User: The target is the adenylyltransferase SoFic-like C-terminal domain-containing protein from Gracilimonas.

Target sequence: MISHKPEYYSLLRGVTEQQDWEPWLIFMLKAVEVTAEKTMKRIDDIRILLDEILEEAKHKLPDRVYSKELIELLFEQPYCKVKFLVDRNLAKRQTAADYLKELERAGILKSKQVGREMLYLNTRLYELLSS

Starting minibinder: HELEAYLKAAKEEVEKAEELYEKNKGNPFLRDKAKKMYYAFKPLLEAVEAVLKGDGDEETLIKSLKEAAEAFFEFVDEFNQ

Predicted structure:
Amino acid sequence: MISHKPEYYSLLRGVTEQQDWEPWLIFMLKAVEVTAEKTMKRIDDIRILLDEILEEAKHKLPDRVYSKELIELLFEQPYCKVKFLVDRNLAKRQTAADYLKELERAGILKSKQVGREMLYLNTRLYELLSS
Amino acid sequence: HELEAYLKAAKEEVEKAEELYEKNKGNPFLRDKAKKMYYAFKPLLEAVEAVLKGDGDEETLIKSLKEAAEAFFEFVDEFNQ
Repeated sequence: MISHKPEYYSLLRGVTEQQDWEPWLIFMLKAVEVTAEKTMKRIDDIRILLDEILEEAKHKLPDRVYSKELIELLFEQPYCKVKFLVDRNLAKRQTAADYLKELERAGILKSKQVGREMLYLNTRLYELLSS
Repeated sequence: HELEAYLKAAKEEVEKAEELYEKNKGNPFLRDKAKKMYYAFKPLLEAVEAVLKGDGDEETLIKSLKEAAEAFFEFVDEFNQ
């Protein structure tokens, strides 16, 4: 919205100086409409991807590894690490590391060493969020 | 008449946002995103409606709409990151 800030302030001056409400109200209502359409589409695209990865994981992961809660955690942000699974009580440290390795073996996550930490990237989610 | 058309369109989008929230309430991440959108849009529409009804003095109405607009822009900035 930074690109629209000069127009917003210009229209706001019209309200405060000349009681010219309508252009400011229309500007804000247009912004709501445009933003709502974009936001809802992105949320729906994420939901579709989540459903696809849930089905993929159910097929590719051992039953002892797969859980809906594990896959949903991968969508809180486009990367994951062992600490996230431990903090959510999904598994203890060694088991959490094994879950992430199974997710990488299945092609759902891709590991990347960043400094001293191993991160596991949800690359499809990352690409969706970057578009 | 133009203003009324834009208000109707914006209300329809907020109603769709409520439906999206209900559809996704089984996933905390998607529910939270839909909830943030709803709470950014609804107060702004209420402030616009208050202006159209003349509910309050002009200075209070200007302040309320400015506050709602600023909160909305904060949501938009977060969404575009």

Advisor: Every structure and effect here is computed rather than measured, and rests on how a prediction model judges the interface.

User: What happens if the binder's Glu2 goes to Lys and Lys33 to Ile?

Advisor: The pair is expected to help and becomes the template, the best design so far. Lys2 removes a like-charge pairing with target Glu22. Ile33, on the second helix, loses target Ile46 but offers target Ile43 a fully nonpolar partner. Either could explain the gain.

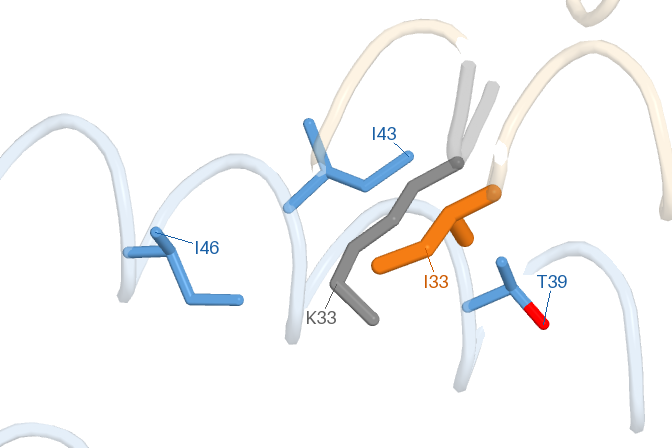
Lys33 to Ile near target Thr39, Ile43 and Ile46, with the old side chain gray, the new orange and target residues blue. The close-ups each come from a single predicted structure, whose polar contacts are dashed; only those that persist from model to model count as bonds in the text.

User: What about Leu7 to Val, Phe41 to Leu and Ala69 to Gly?

Advisor: These are expected to hurt. Phe41 spans target Val32, Thr35 and Ala36, whereas Leu reaches only Val32. The other two smaller residues also withdraw from the target, so thinner packing is a likely cause.

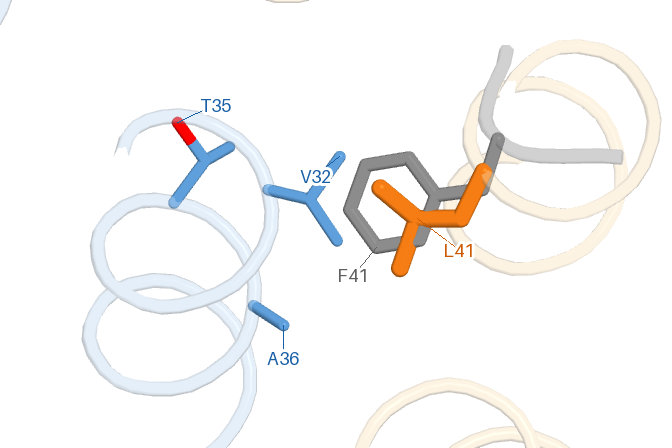
Phe41 to Leu, with target Val32, Thr35 and Ala36.

User: Lys16 to Glu, Leu65 to Val, Val76 to Ile and Asn80 to Trp?

Advisor: Little change is expected, so the template stays. Near the binder's end, Trp80 adds packing and a hydrogen bond to target Thr39. Val65 loses target Trp21 and Ile76 hardly meets the target, perhaps offsetting that.

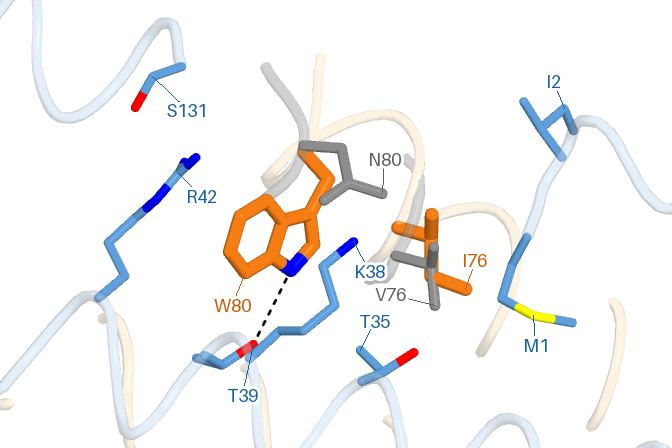
Asn80 to Trp and Val76 to Ile, with target Thr35, Lys38, Thr39 and Arg42.

User: Ala9 to Tyr, Lys16 to Gly and Leu44 to Trp?

Advisor: This trial is expected to hurt badly, and yields no reliable model of the complex. Leu44 sits against target Met28 and Val32, where Trp may not fit, while Gly16 could weaken the binder's first helix.

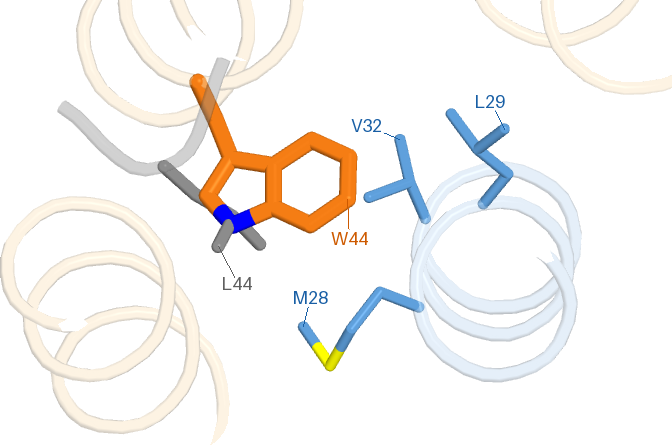
Leu44 to Trp, with target Met28, Leu29 and Val32.

User: Lys16 to Arg and Phe72 to Ile?

Advisor: No real difference is expected. Arg16 lies against target Met40 just as Lys does. On the third helix, Ile72 keeps target Met28 but gives up Ala31, Val32 and Thr35, suggesting the ring is dispensable.

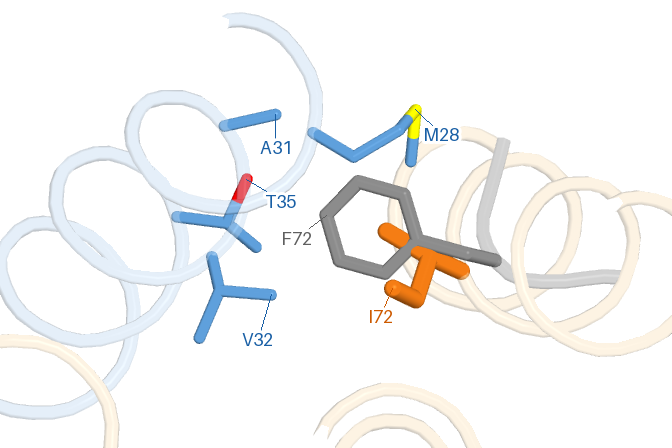
Phe72 to Ile, with target Met28, Ala31, Val32 and Thr35.

User: Glu58 to Leu and Phe79 to Asp?

Advisor: Together they are expected to hurt. Leu58 gains packing on target Gln19 and Trp21, and Asp79 adds a hydrogen bond to target Thr39 and a salt bridge to Arg42. These gains leave the decline unexplained.

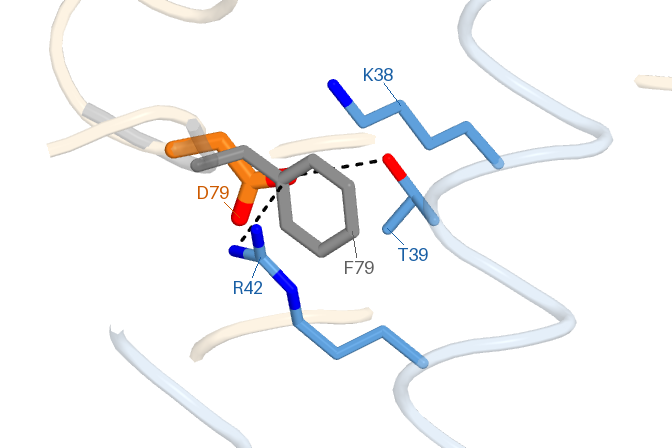
Phe79 to Asp, with target Lys38, Thr39 and Arg42.

User: Ala10 to Gln, Leu30 to Asn and Ala34 to Arg?

Advisor: The set is expected to hurt. Asn30 loses target Arg47 and, like Arg34, puts a polar group against target Ile43, probably a poor match. Gln10 trades target Val32 for Leu29 and a hydrogen bond to Glu33's backbone.

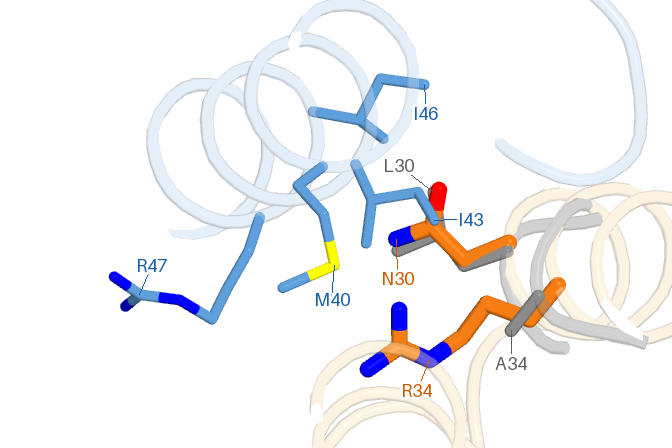
Leu30 to Asn and Ala34 to Arg, with target Ile43, Ile46 and Arg47.

User: Phe29 to Asn, Val48 to Ile, Glu58 to Asp and Phe79 to Ala?

Advisor: Expect these to hurt considerably. Asn29 loses Phe's hydrophobic contact with target Leu129, and Ala79 loses a backbone hydrogen bond with target Arg42. Both are plausible causes, whereas Ile48 keeps Val's partners.

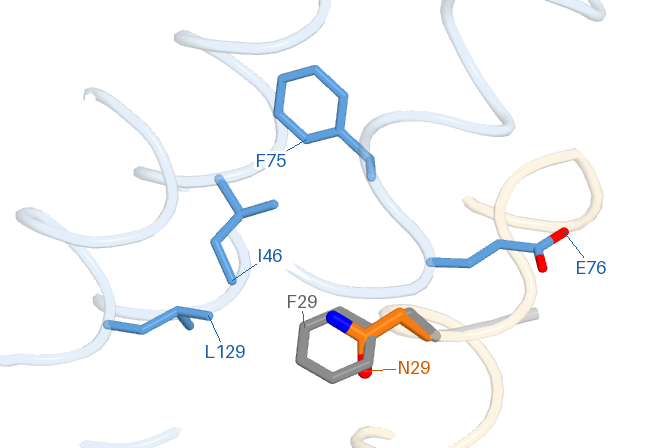
Phe29 to Asn, with target Phe75, Glu76 and Leu129.

User: Tyr6 to Ala, Phe73 to Tyr and Gln81 to Arg?

Advisor: They are expected to hurt. Tyr6 covers target Ile26, Leu29 and Lys30, while Ala reaches only Leu29, probably leaving nonpolar surface bare. Tyr73 exchanges target Tyr8 for Ile2, and Arg81 finds no lasting partner.

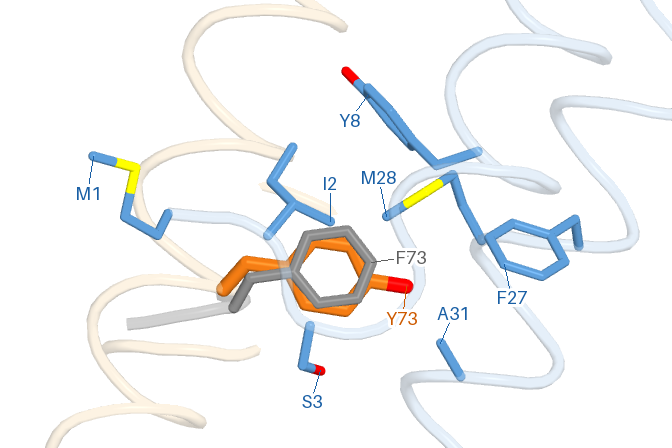
Phe73 to Tyr, with target Ile2, Tyr8 and Met28.

User: Asn27 to Leu, Pro28 to Lys, Lys66 to Gln and Phe72 to Leu?

Advisor: This combination is expected to help and becomes the template. Leu27, in a loop, now rests against target Glu72, and binder Leu72 retains target Ala31 and Thr35. Lys28 loses target Glu76, while Gln66 keeps its partners. No single mutation can take the credit.

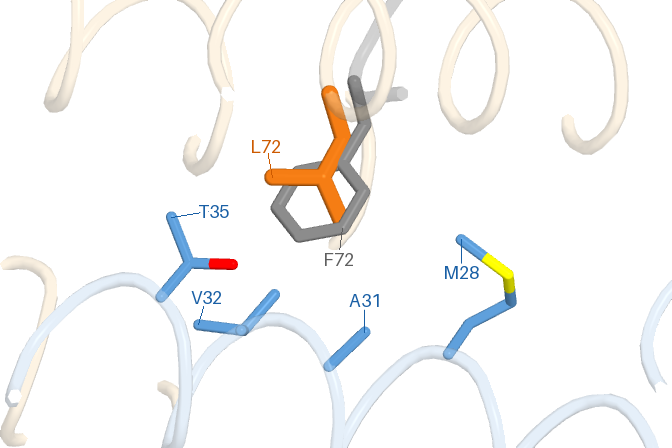
Phe72 to Leu, with target Met28, Ala31, Val32 and Thr35.

User: Phe41 to Ala, Leu61 to Phe and Leu72 to Lys?

Advisor: All together, they are expected to hurt severely. Ala41 and Lys72 both let go of target Thr35, along with Ala36 and Ala31 respectively. That thinning at the center probably outweighs Phe61's new packing on target Trp21.

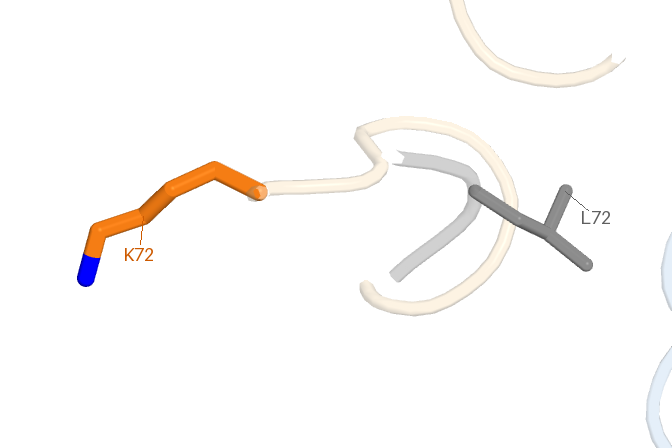
Leu72 to Lys, with the old binder laid onto the new pose and no target residue close enough to draw.

User: Gly26 to Ser, Leu72 to Lys and Phe73 to Leu?

Advisor: This is expected to hurt heavily. Lys72 again abandons target Ala31 and Thr35, suggesting a charge suits that patch poorly. Leu73 also swaps target Met28 for Tyr9, while position 26 stays off the interface.

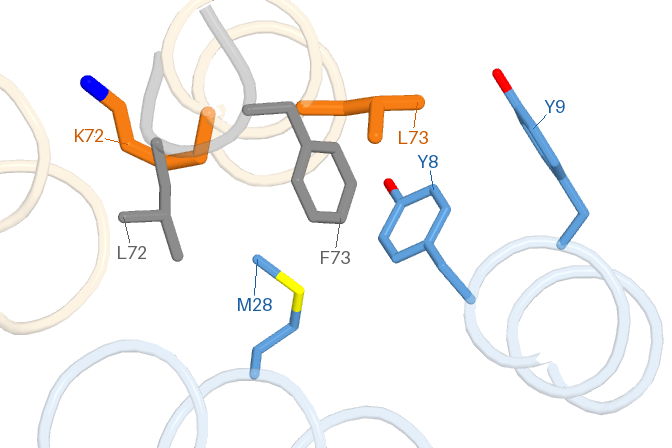
Phe73 to Leu and Leu72 to Lys, with the old binder laid onto the new pose, near target Tyr8, Tyr9 and Met28.

User: Tyr6 to Val, Leu65 to Phe, Phe73 to Val and Val76 to Leu?

Advisor: These four are expected to hurt greatly, leaving no trustworthy placement to inspect. Val6 may cover too little around target Ile26, or Phe65 may crowd target Trp24 and Leu25.

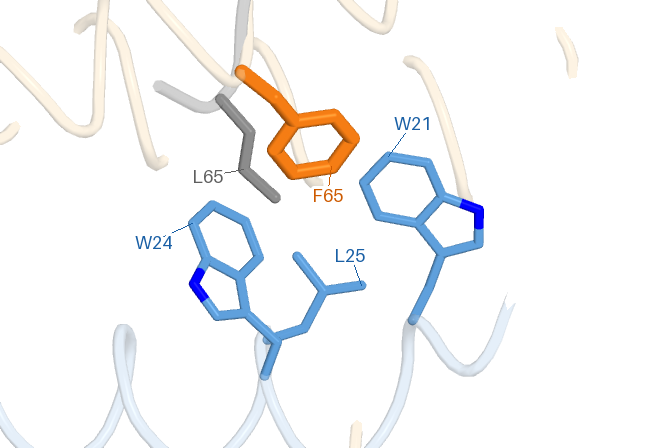
Leu65 to Phe, with target Trp21, Trp24 and Leu25.

User: Ala9 to Ser, Glu13 to Arg, Glu58 to Asp and Leu72 to Val?

Advisor: On balance they are expected to hurt. Arg13 forms salt bridges with target Glu33 and Glu37, and Ser9 hydrogen-bonds to Glu33. But Val72 trades target Ala31 and Thr35 for Met28, and binder Ala10 and Leu44 lose target Val32. The lost packing may matter more.

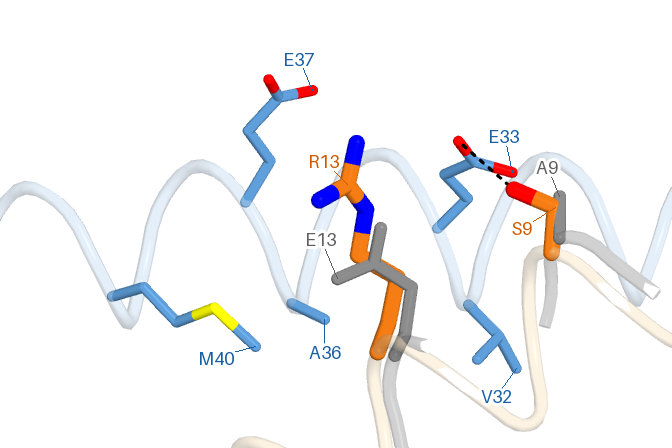
Glu13 to Arg and Ala9 to Ser, with target Glu33, Ala36 and Glu37.

User: Ile33 to Leu, Leu61 to Ile and Phe73 to Leu?

Advisor: Though conservative, they are expected to hurt sharply, and the binder's position becomes uncertain. Packing on target Ile43, Tyr8 or Met28 may suffer, but there are no dependable new contacts to tell.

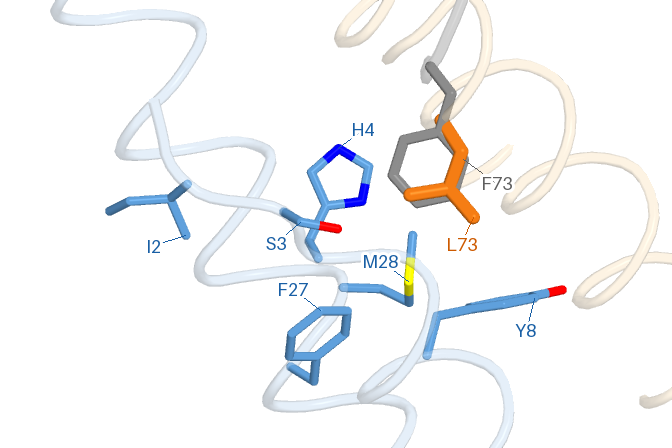
Phe73 to Leu, with target Tyr8, Phe27 and Met28.

User: Ala69 to Met and Glu70 to Ser?

Advisor: The expected effect is neutral, so neither is kept. The longer Met69 adds target Phe27 to Tyr8 and Met28, but binder Phe73 loses Met28, perhaps canceling the gain. Position 70 stays clear of the target.

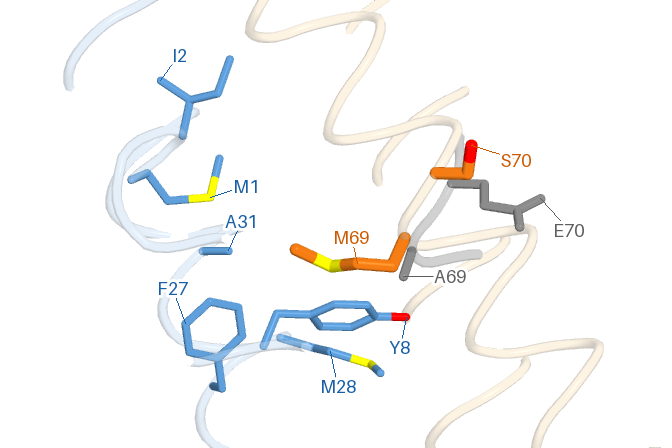
Ala69 to Met and Glu70 to Ser, with target Tyr8, Phe27 and Met28.

User: Glu13 to Tyr and Val76 to Gln?

Advisor: These are expected to help, giving a new template. Tyr13 extends beyond target Ala36 to Glu33, Glu37 and Met40, and hydrogen-bonds to Glu37. Gln76 keeps its packing on target Thr35 and adds a hydrogen bond. Both seem suited to these partly polar surfaces.

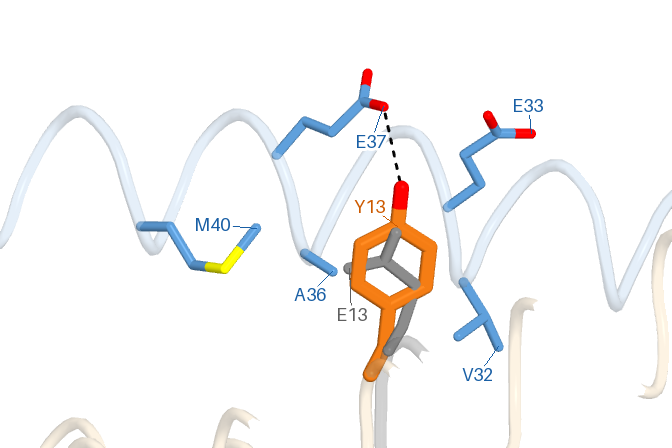
Glu13 to Tyr, with target Glu33, Ala36, Glu37 and Met40.

User: Lys2 to Glu and Leu7 to Val?

Advisor: Essentially no change is expected, and the template stands. Glu2 rests on target Ile26, while Val7 only grazes target Leu29. Tolerating this reversal hints that Ile33 matters more than Lys2 in the first trial, though the background differs.

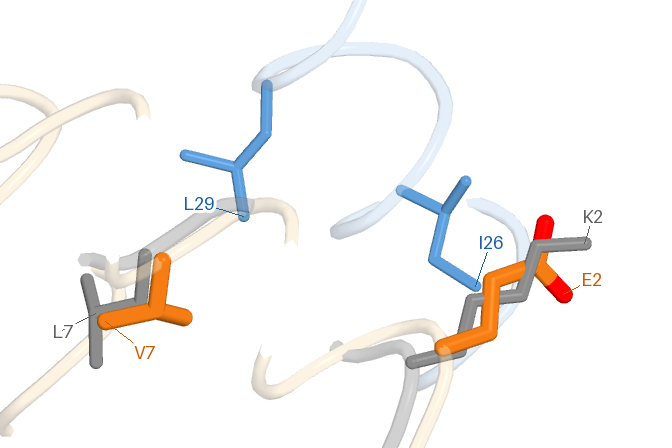
Lys2 to Glu and Leu7 to Val, with target Ile26 and Leu29.

User: Lys16 to Glu, Phe29 to Leu and Phe73 to Glu?

Advisor: The trio is expected to help and is carried forward. Glu16 still meets target Met40, and Leu29 keeps target Leu129. Glu73 leaves target Lys5, Tyr8 and Met28 to lie against Met1 and hydrogen-bond to Ser3's backbone, which may compensate. Binder Tyr13 loses its bond to target Glu37, so that bond looks optional.

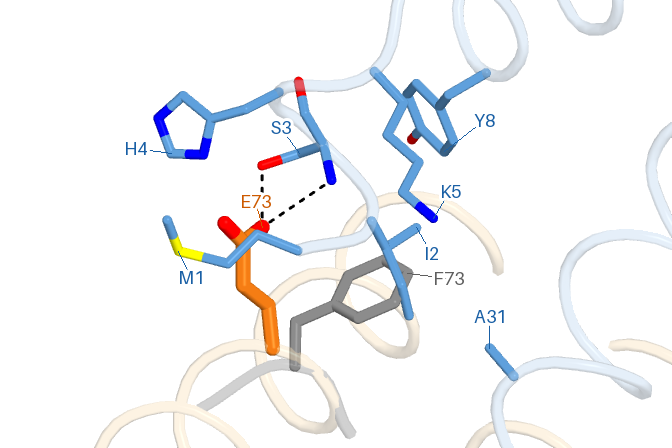
Phe73 to Glu, with target Met1, Ser3, Lys5 and Tyr8.

User: Which design is best overall?

Advisor: This latest template is predicted to be far better than the start, with a confidently modelled interface.

Final sequence: HKLEAYLKAAKEYVEEAEELYEKNKGLKLLRDIAKKMYYAFKPLLEAVEAVLKGDGDEETLIKSLQEAAEALEEFQDEFNQ

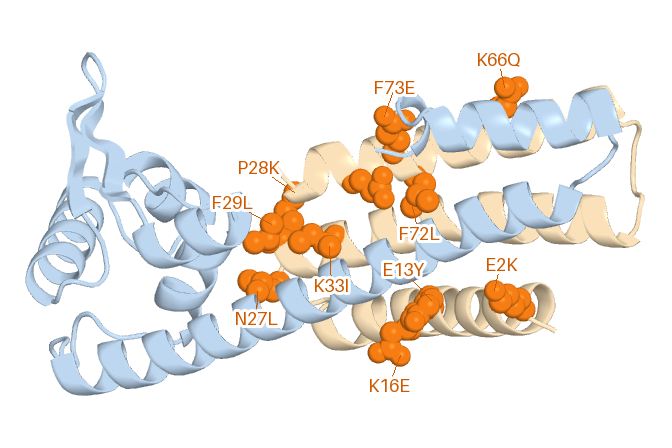
The final complex, target pale blue and binder pale orange, with side chains that differ from the start as orange spheres.

User: What does this target want from a binder?

Advisor: The predictions favor a long hydrophobic face against its helices. Binder Leu3, Tyr6, Val48, Val51, Ile62 and Leu65 cover the region around target Trp21 to Leu29. Phe41, Leu44 and Leu72 hold the center, from target Met28 to Ala36. Leu30 and Ile33 meet target Ile43, and binder Leu29 meets target Leu129.

Around that face, they favor side chains that combine packing with polar groups: Tyr13 over target Glu33 and Met40, Gln76 at target Thr35, and Glu73 at the target's N-terminus. Binder position 16 tolerates either charge.

They disfavor designs that shrink binder Tyr6 or Phe41, put Trp at 44 or Lys at 72, place Asn at 29 or 30, or replace Phe79 with Asp or Ala. Added salt bridges do not ensure a predicted gain. Because mutations come in groups, each single-position preference remains an inference.